Engineer: What is the target, and where does the binder sit on it?

Analyst: It is a HicA family toxin from a type II toxin-antitoxin system in Chloroflexota. The binder, a nanobody, is modelled against a helix and the strands beside it. All structures and binding effects here are computed, not measured, and may be mistaken.

Engineer: The target sequence is: MSRLPLCSSAEIVRALQRAGFRKAHSSGSHQTMEKQIGGRTITTVVPLGKREVPRGTLRGILRLAEMSQVEFRKHLRS

The starting nanobody is: QVQLQESGGGLVQAGGSLRLSCAASGSSSRIEMMGWYRQAPGKQREFVAISFLDVQLAAGSVKGRFTISRDNAKNTVYLQMNSLEPEDTAVYYCNVHVGDRQYWGQGTQVTVSA

Numbering runs sequentially along each chain, with no antibody scheme. What does the first step, F52→L in CDR2, do?

Analyst: It is predicted to strengthen binding, and becomes the template, the best design so far, on which further substitutions are made. Leucine keeps phenylalanine's contacts with target V45, G60, I61 and L64 but leaves T57. The pose shifts: binder F47 and I50 reach target R63 and binder L53 reaches target V45, while hydrogen bonds to target T57 and H30 disappear. The smaller side chain may settle better into this hydrophobic patch.

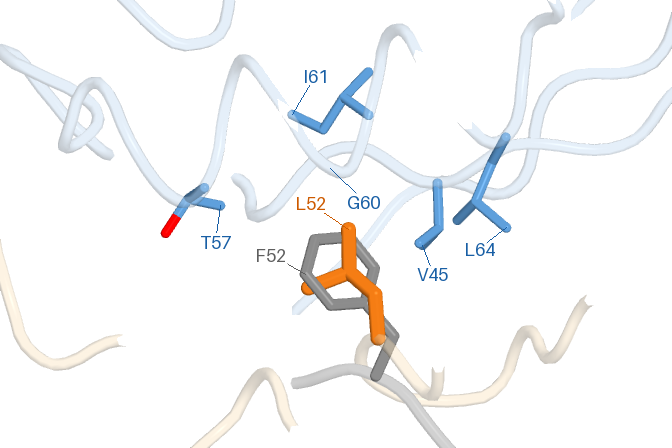
F52→L, with the old side chain gray, the new one orange, and target V45, T57, G60, I61 and L64 blue. Dashes in these pictures mark polar contacts in a single prediction; the text counts only contacts that most of the models share.

Engineer: And L53→K, next door?

Analyst: That is predicted to weaken binding sharply. Leucine rests against target H30, V45 and P47, whereas lysine yields no reliable pose. This largely nonpolar surface probably cannot compensate for burying a charge.

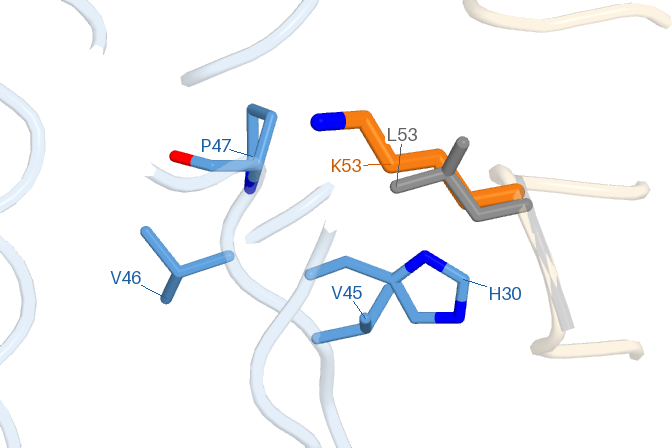
L53→K, overlaid on the template's pose, with target H30, V45, V46 and P47.

Engineer: What about L53→T?

Analyst: It is predicted to be strongly deleterious too, and the binder cannot be placed with confidence. Threonine is uncharged but short and polar, so it may fail to cover target H30, V45 and P47 as leucine does.

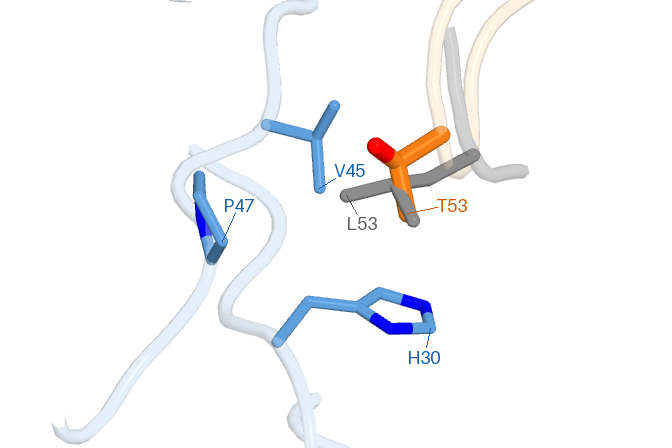
L53→T, overlaid on the template's pose, with target H30, V45 and P47.

Engineer: How does M33→T in CDR1 fare?

Analyst: It is predicted to diminish binding greatly. Methionine lies along the target helix at G56, T57 and G60; with threonine, no dependable pose emerges. Glycines leave the helix surface open, and reaching it may take a long side chain.

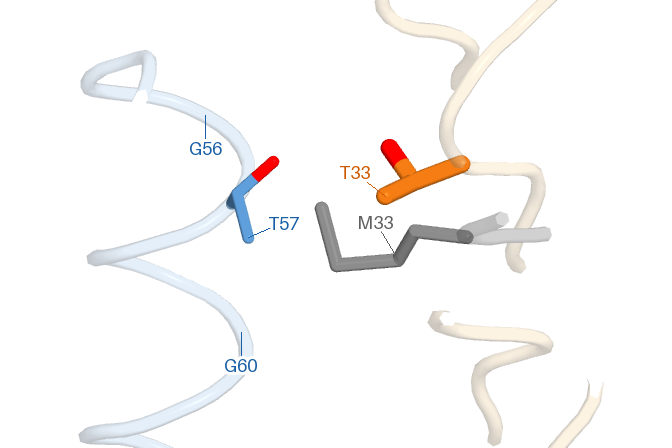
M33→T beside target G56, T57 and G60.

Engineer: What comes of L57→E in CDR2?

Analyst: The substitution is predicted to be neutral, so the template keeps leucine. Either residue touches target L64, which binder I50 now also meets. Glutamate's carbon stem may supply the contact while its charge stays in water.

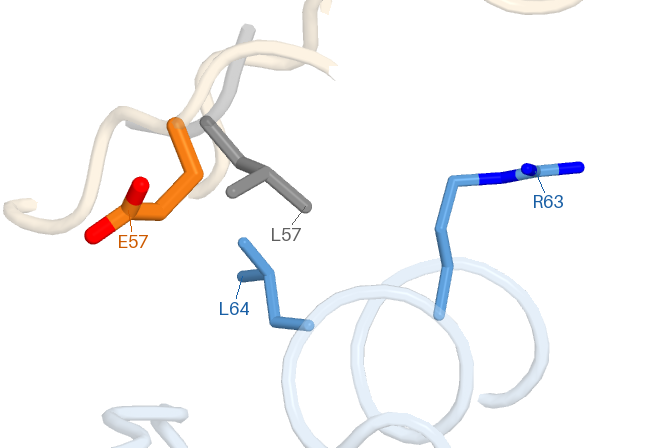
L57→E near target R63 and L64.

Engineer: And L57→Y?

Analyst: Tyrosine is predicted to weaken binding. It still meets target L64, while binder I50 trades target R63 for L64. The bulky ring may disturb its neighbours, though the contacts give no clear cause.

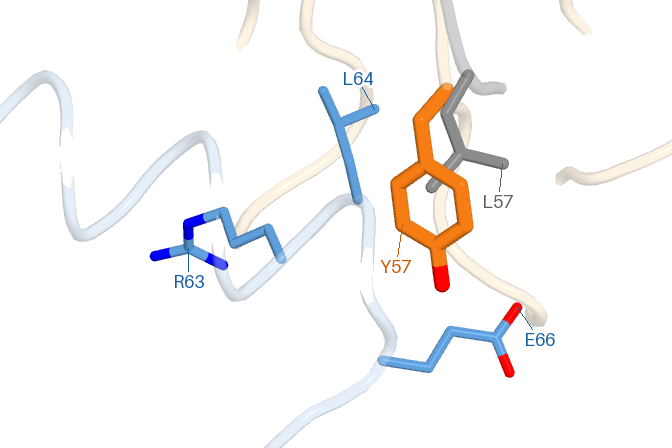
L57→Y near target R63, L64 and E66.

Engineer: Back at binder position 52, what does L52→R do?

Analyst: It is predicted to be severely deleterious. Leucine nestles among target V45, G60, I61 and L64, and arginine gives no trustworthy pose. A long, charged side chain seems ill suited to that oily patch.

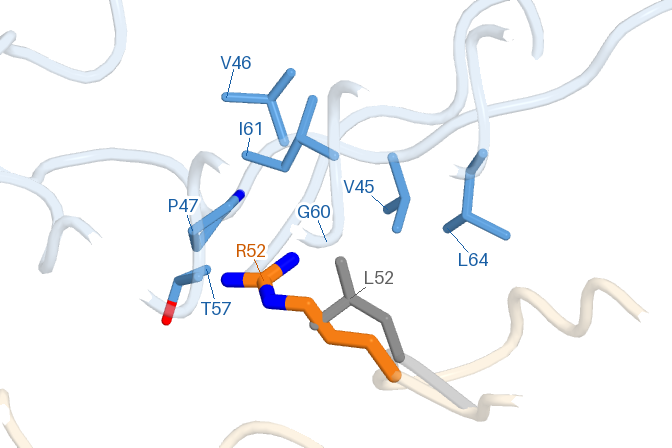
L52→R, overlaid on the template's pose, with target V45, V46, P47, T57, G60, I61 and L64.

Engineer: How about L52→Y?

Analyst: Binding is predicted to weaken greatly, with no convincing placement of the binder. Tyrosine may be too large for leucine's space between target V45 and the helix, and its hydroxyl would need a polar partner.

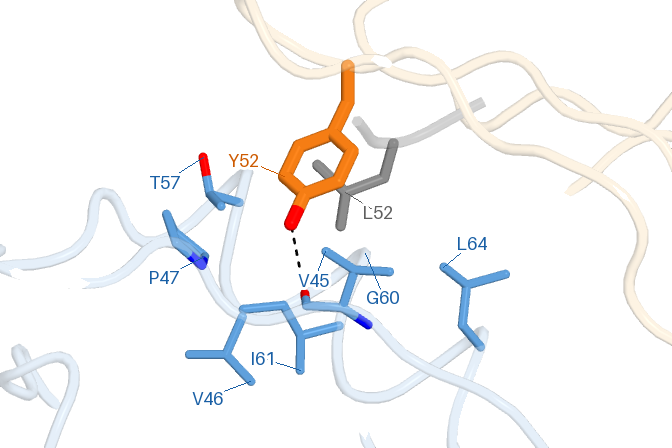
L52→Y with target V45, V46, P47, T57, G60, I61 and L64.

Engineer: And L52→N?

Analyst: This also is predicted to diminish binding sharply, leaving the pose uncertain. Asparagine is close to leucine in size, which suggests that target V45, I61 and L64 call for nonpolar chemistry as well as fit.

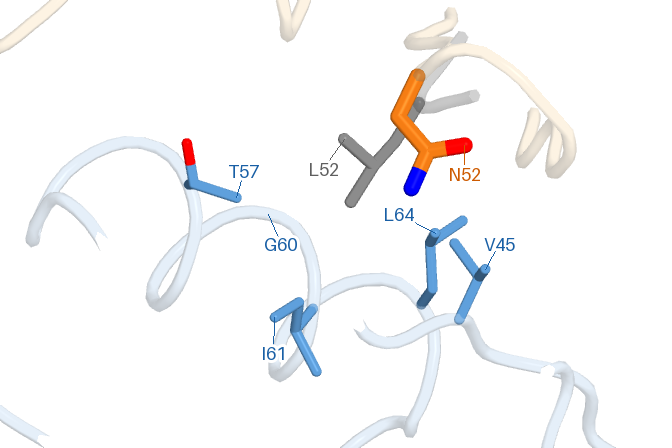
L52→N, overlaid on the template's pose, with target V45, T57, G60, I61 and L64.

Engineer: What happens with L53→D?

Analyst: Aspartate is predicted to be highly deleterious. It gives up leucine's contacts with target H30, V45 and P47 and finds no lasting replacement. The binder shifts, and its L52 loses target G60. The carboxylate probably prefers water to this surface.

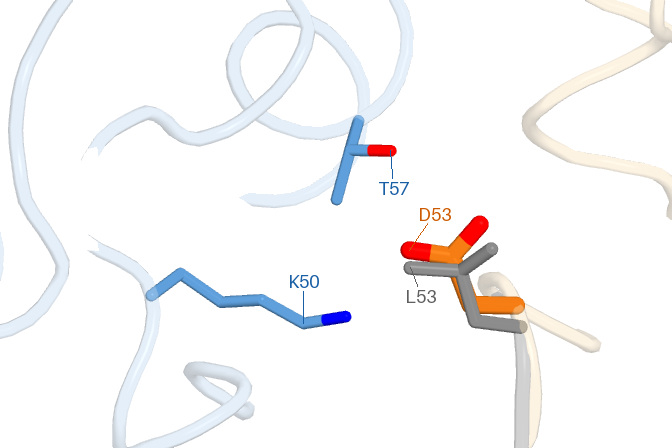
L53→D, with the old binder overlaid on the new pose, and target K50 and T57.

Engineer: In CDR3, what does D100→N do?

Analyst: It is predicted to boost binding, and this design becomes the template. Both residues only graze target P54 and R55. Elsewhere, binder I50 moves from target R63 to L64, and binder M33 loses target G60. These contacts don't explain the gain, and removing a negative charge near an arginine is not an obvious advantage.

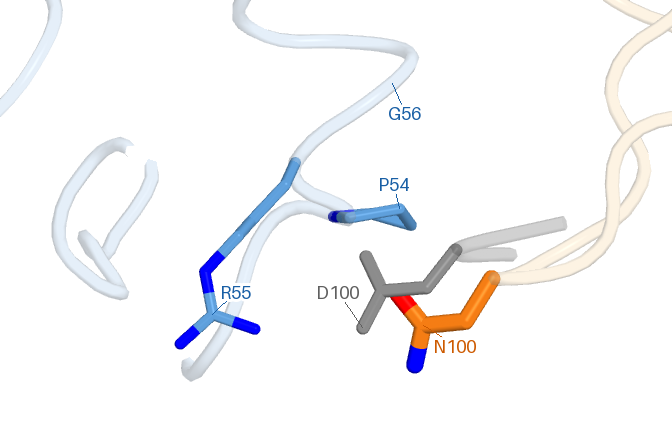
D100→N near target P54, R55 and G56.

Engineer: What about L57→I?

Analyst: It is predicted to weaken binding considerably. In this template leucine touches target R63 and L64, and isoleucine keeps only L64. Binder M33 loses target T57 and binder V55 loses target T43, although new hydrogen bonds form elsewhere. Since glutamate is tolerated in the earlier template and tyrosine is not, shape may matter more than hydrophobicity here, with isoleucine's branch near the backbone fitting poorly.

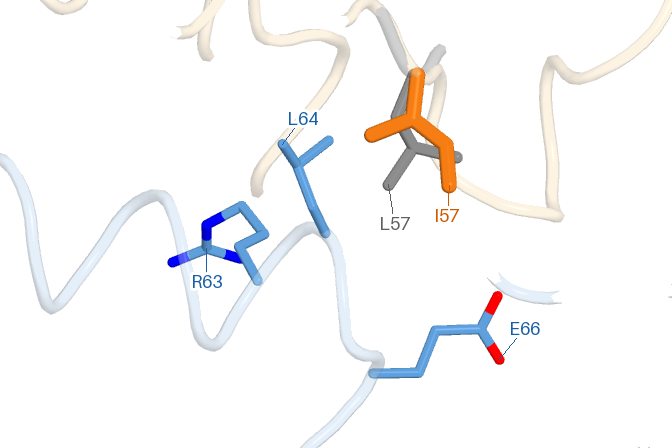
L57→I near target R63, L64 and E66.

Engineer: How does V55→M in CDR2 turn out?

Analyst: Methionine is predicted to diminish binding greatly. Valine spans target T43, T44, V45 and L64, while methionine retains only V45 in a shifted pose. A compact side chain probably lets the loop lie close to the target strand.

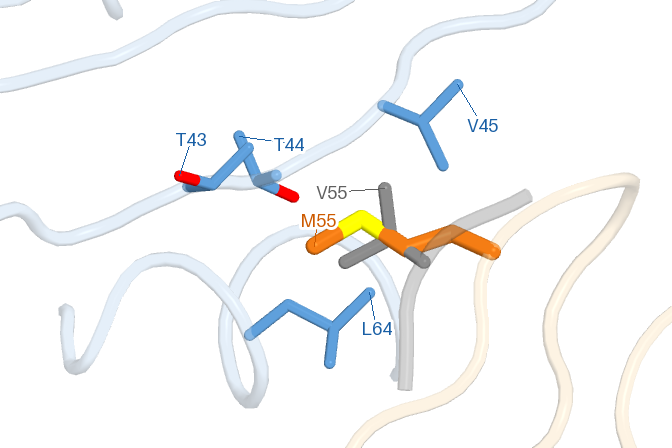
V55→M with target T43, T44, V45 and L64.

Engineer: And G99→S in CDR3?

Analyst: This step is predicted to be strongly deleterious. Either residue merely brushes target P54, and binder M33 loses target T57, which hardly accounts for so large an effect. The loop may need glycine's backbone freedom.

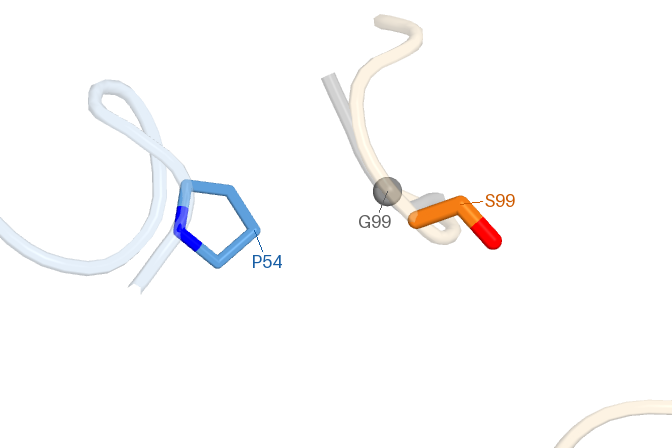
G99→S near target P54.

Engineer: What does L53→F do?

Analyst: It is predicted to be beneficial, and joins the template. Phenylalanine meets the same target residues as leucine: H30, V45 and P47. Its broad ring may cover them more fully, and aromatic faces often pair well with histidine and proline.

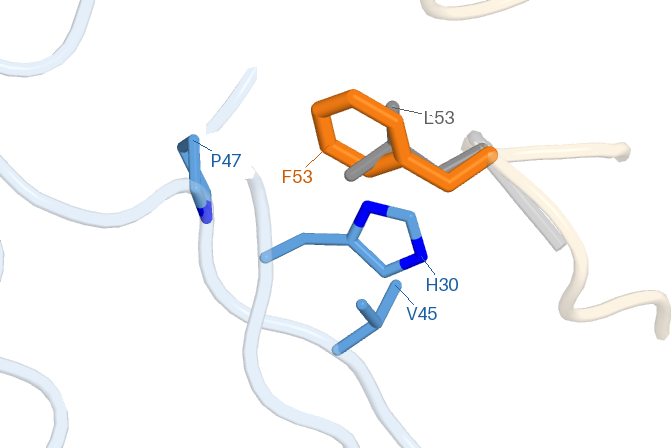
L53→F with target H30, V45 and P47.

Engineer: How about H97→F in CDR3?

Analyst: That is predicted to weaken binding. Both rings lie against target G56. Binder N100 gains a hydrogen bond to the backbone of target R55, while binder V55 loses target T44. The larger ring may disturb the seating of CDR2, but the evidence is thin.

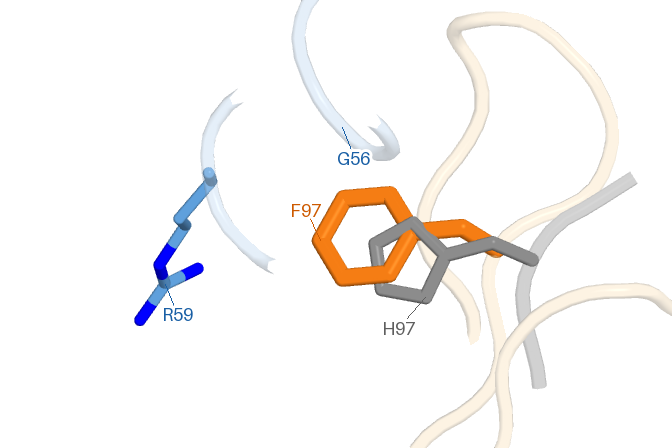
H97→F near target G56 and R59.

Engineer: And L52→F, restoring the starting residue?

Analyst: It is predicted to diminish binding severely. Leucine here touches target V45, I61 and L64, while phenylalanine gives no reliable pose, even though it occupies that patch in the starting design. Adjacent rings at binder positions 52 and 53 may crowd the site, although the template now also carries N100.

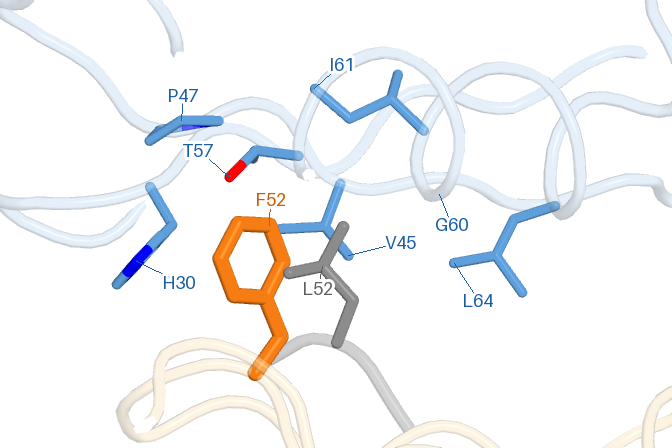
L52→F with target H30, V45, P47, T57, G60, I61 and L64.

Engineer: Which design is best overall?

Analyst: The one carrying F52→L/L53→F/D100→N. Together these substitutions are predicted to strengthen binding greatly over the start, and the interface is modelled with confidence. Its sequence is: QVQLQESGGGLVQAGGSLRLSCAASGSSSRIEMMGWYRQAPGKQREFVAISLFDVQLAAGSVKGRFTISRDNAKNTVYLQMNSLEPEDTAVYYCNVHVGNRQYWGQGTQVTVSA

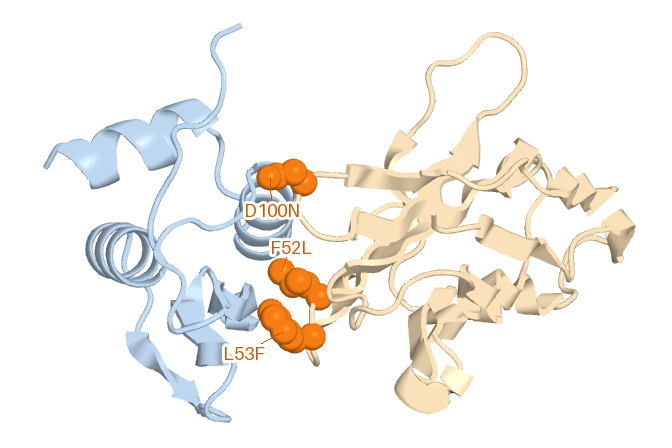
The whole final complex, with the target pale blue, the binder pale orange, and the side chains of F52→L/L53→F/D100→N as orange spheres.

Engineer: So what does this target want from a binder?

Analyst: The predictions favor a closely fitted, hydrophobic CDR2. That means leucine at binder position 52 against target V45, I61 and L64; a large nonpolar residue at 53, phenylalanine being the best tried, over target H30, V45 and P47; and compact valine at 55 along target T43 to V45. Binder L57 touches target L64, at a position that also tolerates glutamate. Binder D54 hydrogen-bonds to target H25 and H30, and binder F47 and I50 meet target R63 and L64 respectively, though no step tests those binder positions.

Outside CDR2, they favor the binder's long M33 and its H97 against the target helix, with glycine at 99 and asparagine over aspartate at 100. They disfavor charged or polar residues at binder positions 52 and 53, aromatic rings at 52 and 57, isoleucine at 57, and a longer side chain at 55.